# Mutating a nanobody against an algal ubiquitin-like domain

The surface this nanobody covers runs from a loop at the start of the target, across the edge of a sheet, to one face of a helix. The target is a ubiquitin-like domain-containing protein from Emiliania huxleyi. Every structure here, and every effect on binding, comes from computation rather than measurement.

Target sequence: MADEAKPEVNKINVRVKNQGGEEIHFALKSTTKLSKMMQAYADRQGQPVDSFRFVFDGERLNPDHTVDDAGLEDQDSIDAFQEQVGGHADKERAAPSFGK

Starting nanobody: QVQLQESGGGLVQPGGSLTLSCAASGYTFSKHAMGWFRQAPGKENEGVAAISPSGGKTTYADSVKGRFTISRDNAKDTVYLRMNSLKPEDTAIYYCASDDEGNDDDPIWLYWGQGTQVTVSS

This is the structural model for those sequences.
Amino acid sequence: MADEAKPEVNKINVRVKNQGGEEIHFALKSTTKLSKMMQAYADRQGQPVDSFRFVFDGERLNPDHTVDDAGLEDQDSIDAFQEQVGGHADKERAAPSFGK
Amino acid sequence: QVQLQESGGGLVQPGGSLTLSCAASGYTFSKHAMGWFRQAPGKENEGVAAISPSGGKTTYADSVKGRFTISRDNAKDTVYLRMNSLKPEDTAIYYCASDDEGNDDDPIWLYWGQGTQVTVSS
Repeated sequence: MADEAKPEVNKINVRVKNQGGEEIHFALKSTTKLSKMMQAYADRQGQPVDSFRFVFDGERLNPDHTVDDAGLEDQDSIDAFQEQVGGHADKERAAPSFGK
Repeated sequence: QVQLQESGGGLVQPGGSLTLSCAASGYTFSKHAMGWFRQAPGKENEGVAAISPSGGKTTYADSVKGRFTISRDNAKDTVYLRMNSLKPEDTAIYYCASDDEGNDDDPIWLYWGQGTQVTVSS
């Protein structure tokens, strides 16, 4: 079927570096929503996107912003921090009335 | 693990030709767009060509249109870049890339090979 999108090649280069020093290179449009990049990063890590905090220039990135809105330019670097798993592990079960 | 491995780079005279190959593994290759990027000495990485998951749609940078052809063979999990009429400004490390999602006009390229050197020298 000839319904496939024509993939664009006009991209800027952004790096995402984790706490262990691993760096993933992204090429993406300046108009791309950050949520799309964040989801792609999380998918590659095999982890939920909400388990990561993304920081650029000392500020936490807003997933509803575009690359441009965040002020990201070619060759910029984003830090990815993995949050501790939501809540700490209890040695005993939580009370049954806690919201599931 | 997604792995991309380029091959076919080398030294060639201006006007010459090369074909690069990129073998992919660790995922369902046919669901992803593929692209070629290059980084010349002292320059930033730039997109060269991209191809849709089925191979039915292609895009080229203006600087290579008419000289380069991207193609893919989904039975072999391989994408190719045939480069004709090579010029010194085509000298670069060429990287194969794969997107996260397949059928999108805004692919996000995050899987990369290690690169293959192409040198065009008179």

Numbering runs sequentially along each chain, not by an antibody scheme. Each round mutates the best design so far, the working design.

## Round 1: Asp106Glu

Asp106, in the nanobody's CDR3 loop, forms salt bridges with the target's Lys11 and Lys36 and hydrogen-bonds to Thr32. Would a glutamate version beat the starting design?

Probably not; it is predicted to fall far short. Glu106 keeps the Thr32 bond but loses the salt bridges. The extra carbon likely puts the charge out of register with the lysines.

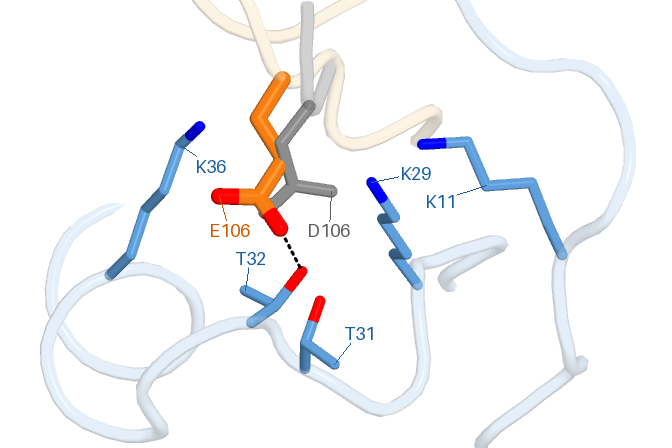
Asp106Glu near target Lys11, Thr32 and Lys36, with the old side chain gray, the new one orange and target residues blue. These views use one predicted model apiece and draw its polar contacts as dashes; only those that persist from model to model count as bonds in the text.

## Round 2: Lys57Asn

In CDR2, Lys57 lies along the target's Glu4, Ala5 and Lys6. Is the asparagine variant at least as good as the working design?

No, its predicted binding is weaker. Asn57 only grazes those residues, probably because it is too short to lie along the loop.

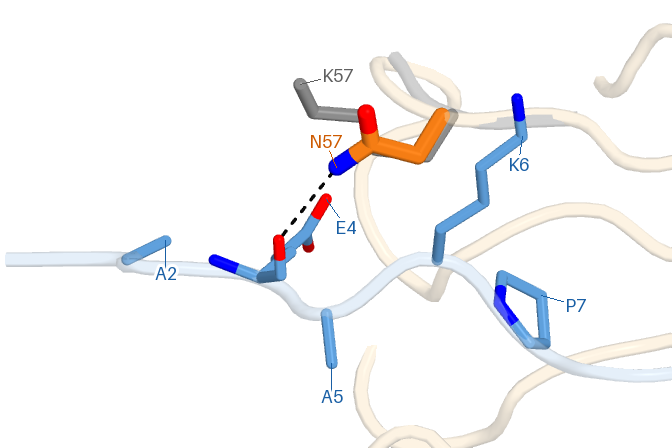
Lys57Asn beside target Glu4, Ala5 and Lys6.

## Round 3: Leu110Met

CDR3's Leu110 rests against the target's Phe26 and the helix residues Ala40 and Arg44. Does methionine make a better binder?

Yes, according to the prediction, and Leu110Met joins the working design. Met110 keeps the same partners, so its flexible, unbranched chain may simply fit better. The nanobody's Asp100 also no longer sits close to the like-charged target Asp43.

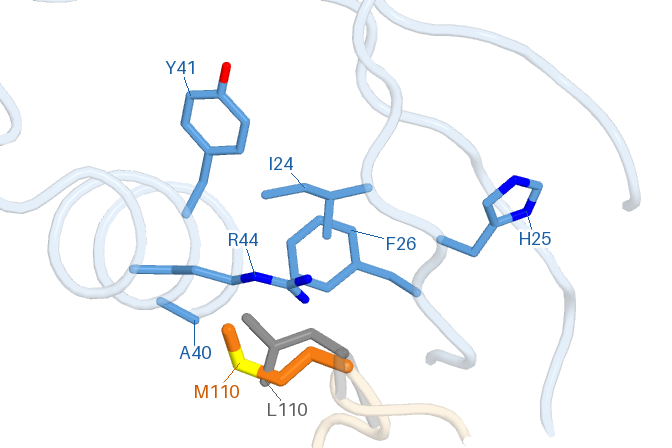
Leu110Met among target Phe26, Ala40 and Arg44.

## Round 4: Ile51Tyr

Ile51, in CDR2, only brushes the target's Pro7. Is a tyrosine here worth synthesizing for tighter binding?

No, it is expected to bind far worse. Tyr51 finds no steady partner, the pose shifts, and neighboring Ala50 and Ser52 lose hold of target Pro7 and Glu4, respectively. The bulky ring may disturb how CDR2 sits.

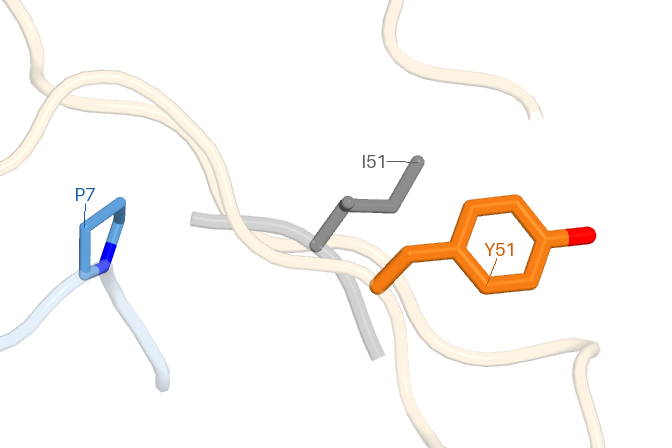
Ile51Tyr near target Pro7.

## Round 5: Ser52Tyr

Ser52, also in CDR2, hydrogen-bonds to the target's Glu4. Would you expect tyrosine to help the nanobody engage?

No, the modelled binding weakens. Tyr52 merely skims target Pro7, and the nanobody's Ser54 loses its bonds to Glu4 too. A small hydroxyl side chain seems to hold that glutamate where a large ring cannot.

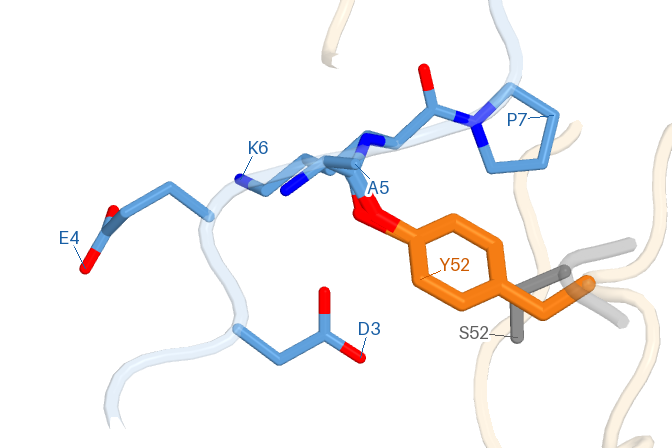
Ser52Tyr near target Glu4 and Pro7.

## Round 6: Asp106Asn

This mutation keeps the size of Asp106, which sits between the target's Lys11 and Lys36, but removes its charge. Is it predicted to bind more strongly?

No, far more weakly, and no reliable pose emerges. Taken with the glutamate result, this suggests the site needs both a negative charge and a short reach.

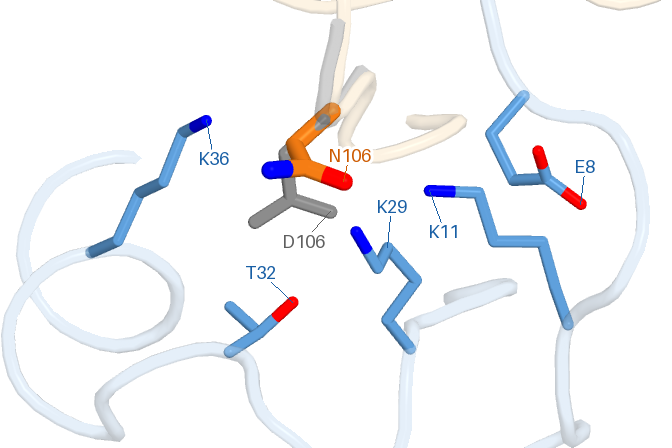
Asp106Asn laid onto the earlier pose, near target Lys11, Thr32 and Lys36.

## Round 7: Lys57Arg, Gly102Asn and Trp109Tyr

Lys57 lines the target's Glu4 to Lys6, while CDR3's Gly102 has no steady contact. Trp109 leans on target Lys11, pairs backbones with Ala27 and hydrogen-bonds to Glu8's backbone. If built, would this triple mutant beat the working design?

Probably not; they are predicted to be even, so the working design stays. Arg57 packs only against Lys6, Asn102 grazes target Lys36, and Tyr109 keeps Lys11 and Ala27 but drops Glu8. The mutations could each be neutral or could offset one another.

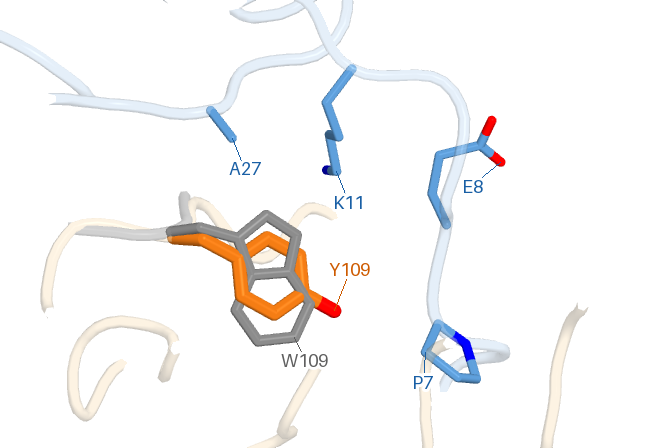
Trp109Tyr near target Glu8, Lys11 and Ala27.

## Round 8: Pro107Lys

CDR3's Pro107 sits against the target's Pro7, and its backbone hydrogen-bonds to Lys11. Does a lysine variant at least match the working design?

No, it falls far short in the prediction. Lys107 hardly reaches target Lys11 and Lys36, and the nanobody's Asp105 loses its backbone bond to Glu8. Proline probably braces the loop, while lysine adds flexibility and positive charge beside other lysines.

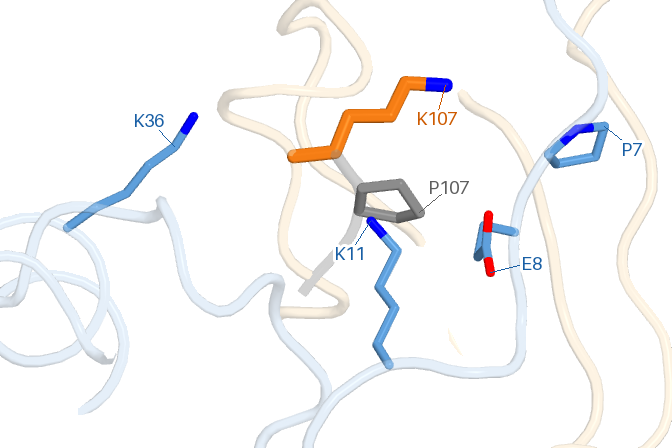
Pro107Lys near target Pro7, Lys11 and Lys36.

## Round 9: Gly56Tyr, Asp105Glu and Asp106Gln

CDR2's Gly56 lightly touches the target's Glu4. In CDR3, Asp105 pairs backbones with target Glu8, and Asp106 bridges to Lys11 and Lys36. Do these mutations together make a better binder?

No, predicted binding is far worse, with no trustworthy pose. Losing the charge at 106 is a plausible cause, given round 6, but the mutations cannot be separated here.

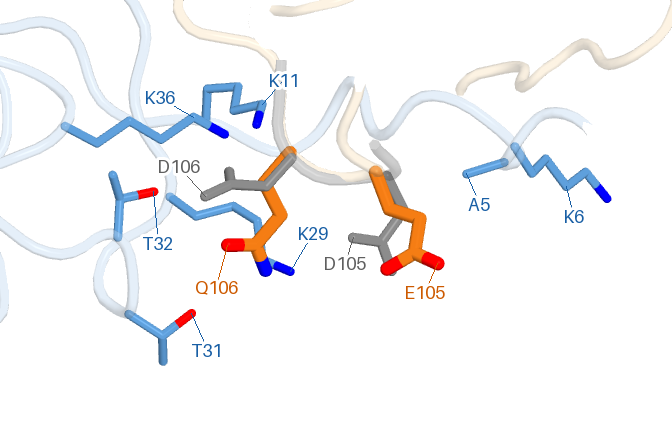
Asp105Glu and Asp106Gln laid onto the earlier pose, near target Lys11, Thr32 and Lys36.

## Round 10: Ile108Glu

CDR3's Ile108 nestles among the target's Phe26, Leu28, Lys36 and Met37. Is glutamate worth making here for tighter binding?

No, it is expected to bind far worse, and its placement on the target becomes uncertain. Despite the nearby lysine, this pocket is mostly hydrophobic, and burying a charge in it is likely costly.

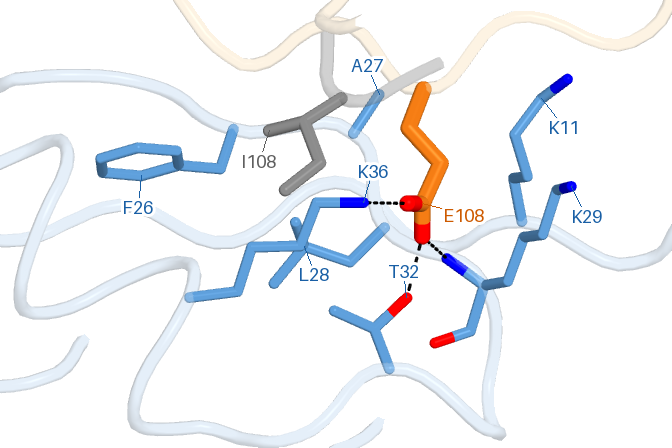
Ile108Glu near target Phe26, Leu28 and Lys36.

## Round 11: Asp105Leu

The nanobody's Asp105 holds the target's Glu8 only through their backbones. Should leucine help engagement?

No, it is predicted to hinder it severely, leaving no dependable pose. The contacts don't explain this, though the aspartate may help shape CDR3 or suit the lysine-rich surroundings.

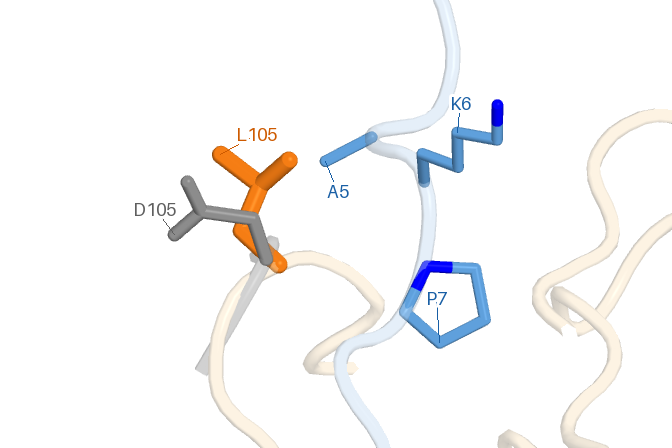
Asp105Leu laid onto the earlier pose, near target Ala5, Lys6 and Pro7.

## Round 12: Met110Ile

The nanobody's Met110 lies against the target's Phe26, Ala40 and Arg44. Is isoleucine predicted to bind more strongly?

No, it appears weaker. Ile110 keeps those partners and adds target Ile24, but the nanobody's Ile108 loses target Met37, and its Asp100 is again close to Asp43. A branched side chain may fit less comfortably here, as leucine also suggests.

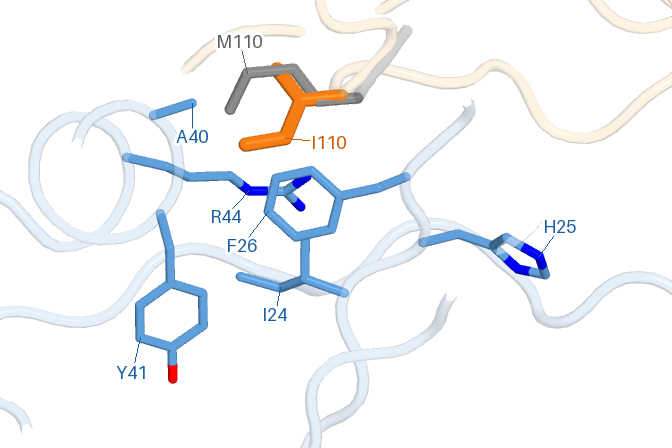
Met110Ile among target Ile24, Phe26, Ala40 and Arg44.

## Round 13: Trp109Phe

The nanobody's Trp109 packs against the target's Lys11 and Ala27 and hydrogen-bonds to Glu8's backbone. Would a phenylalanine version beat the working design?

Most likely yes, by the prediction, so Trp109Phe is carried forward. Phe109 keeps the Lys11 packing and the backbone pairing with Ala27, but gives up the Glu8 bond and the packing on Ala27. The contacts don't account for the gain; perhaps the smaller ring settles more easily.

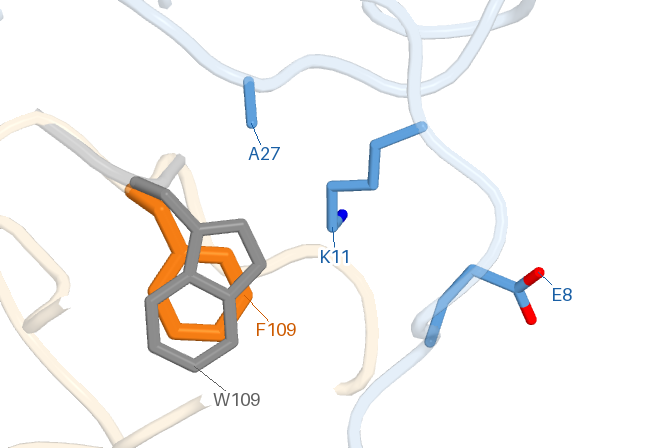
Trp109Phe near target Glu8, Lys11 and Ala27.

## Round 14: Phe109Met

The nanobody's Phe109 rests on the target's Lys11 and pairs backbones with Ala27. Does methionine at least hold even?

No, its computed binding is weaker. Met109 keeps those contacts, but the nanobody's Asp106 trades its salt bridge with Lys11 for one with target Lys29, and Lys57 loses some packing. A flat ring may be better at keeping Lys11 in place.

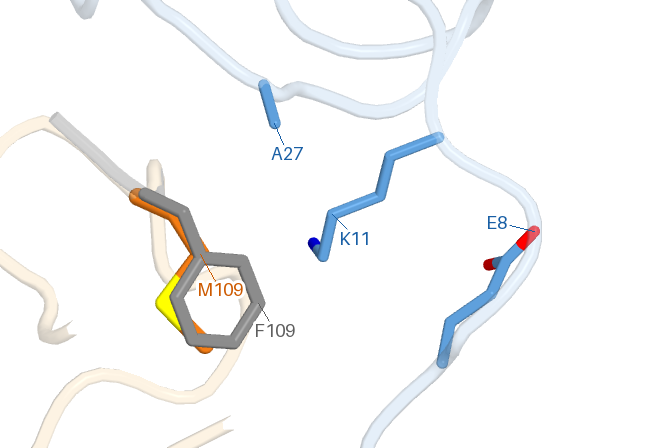
Phe109Met near target Lys11 and Ala27.

## Round 15: Met110Arg

In the current working design, Met110 touches the target's Ile24, Phe26, Ala40 and Arg44. Does arginine make a better binder?

No, it is predicted to bind far worse. Arg110 hydrogen-bonds to Ala40's backbone but loses the packing on Ile24 and Ala40 and the backbone bond to Arg44. A positive charge probably suits neither this greasy patch nor the adjacent arginine.

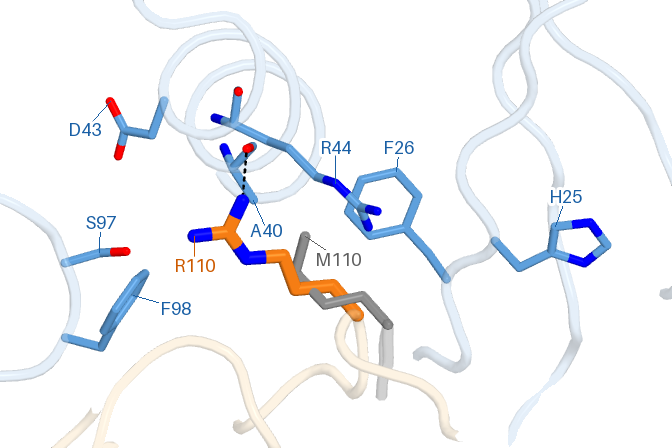
Met110Arg near target Phe26, Ala40 and Arg44.

## Round 16: Lys57Arg, Asp100Ser and Glu101Gly

Lys57 runs along the target's Glu4 to Lys6 and hydrogen-bonds to Glu4's backbone. In CDR3, Asp100 sits near target Asp43, while Glu101 has no steady partner. Is this combination worth synthesizing for tighter binding?

Likely yes: predicted binding improves, and all three mutations are kept. Arg57 retains the lysine's contacts, Ser100 grazes target Ala40, and Gly101 has no steady contact. Relieving repulsion with Asp43 is a plausible reason, but no mutation can be credited alone.

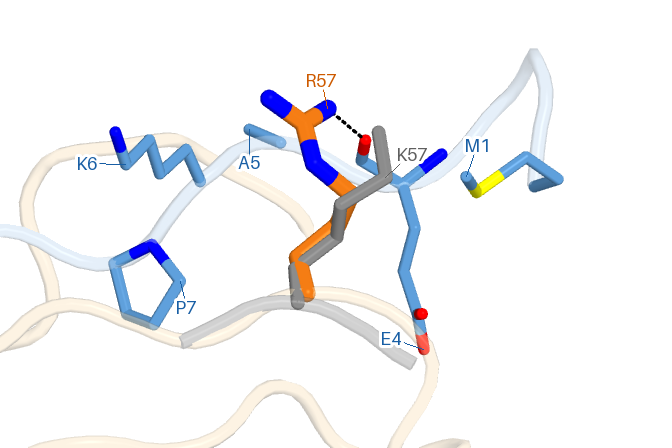
Lys57Arg beside target Glu4, Ala5 and Lys6.

## The final design

The best design carries Lys57Arg, Asp100Ser, Glu101Gly, Trp109Phe and Leu110Met. It is predicted to bind far better than the starting nanobody, with a confidently modelled interface.

Final sequence: QVQLQESGGGLVQPGGSLTLSCAASGYTFSKHAMGWFRQAPGKENEGVAAISPSGGRTTYADSVKGRFTISRDNAKDTVYLRMNSLKPEDTAIYYCASDSGGNDDDPIFMYWGQGTQVTVSS

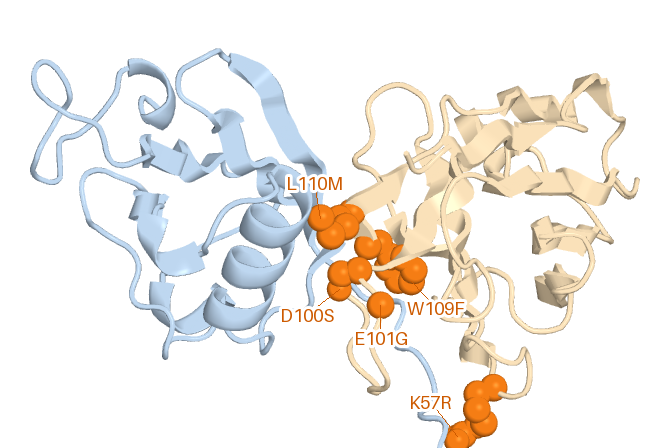
The final complex, with the target pale blue, the nanobody pale orange and the mutated side chains as orange spheres.

## What this target wants from a binder

The predictions favor an interface carried by CDR3 positions 105 to 110. They call for aspartate at 105, and for aspartate's short, charged side chain at 106, by the target's Lys11 and Lys36. Proline suits 107, and hydrophobic isoleucine suits the pocket that 108 fills beside target Phe26 and Leu28. A plain aromatic ring does best at 109, against target Lys11, and flexible methionine at 110, between sheet and helix.

In CDR2, the predictions favor a small serine at 52 for the target's Glu4 and a long, basic side chain at 57 along the same loop. They disfavor bulky rings at 51 and 52, lysine at 107, charges in the hydrophobic sites at 108 and 110, and lengthening or neutralizing Asp106. More tentatively, they favor keeping acidic side chains away from the target's Asp43.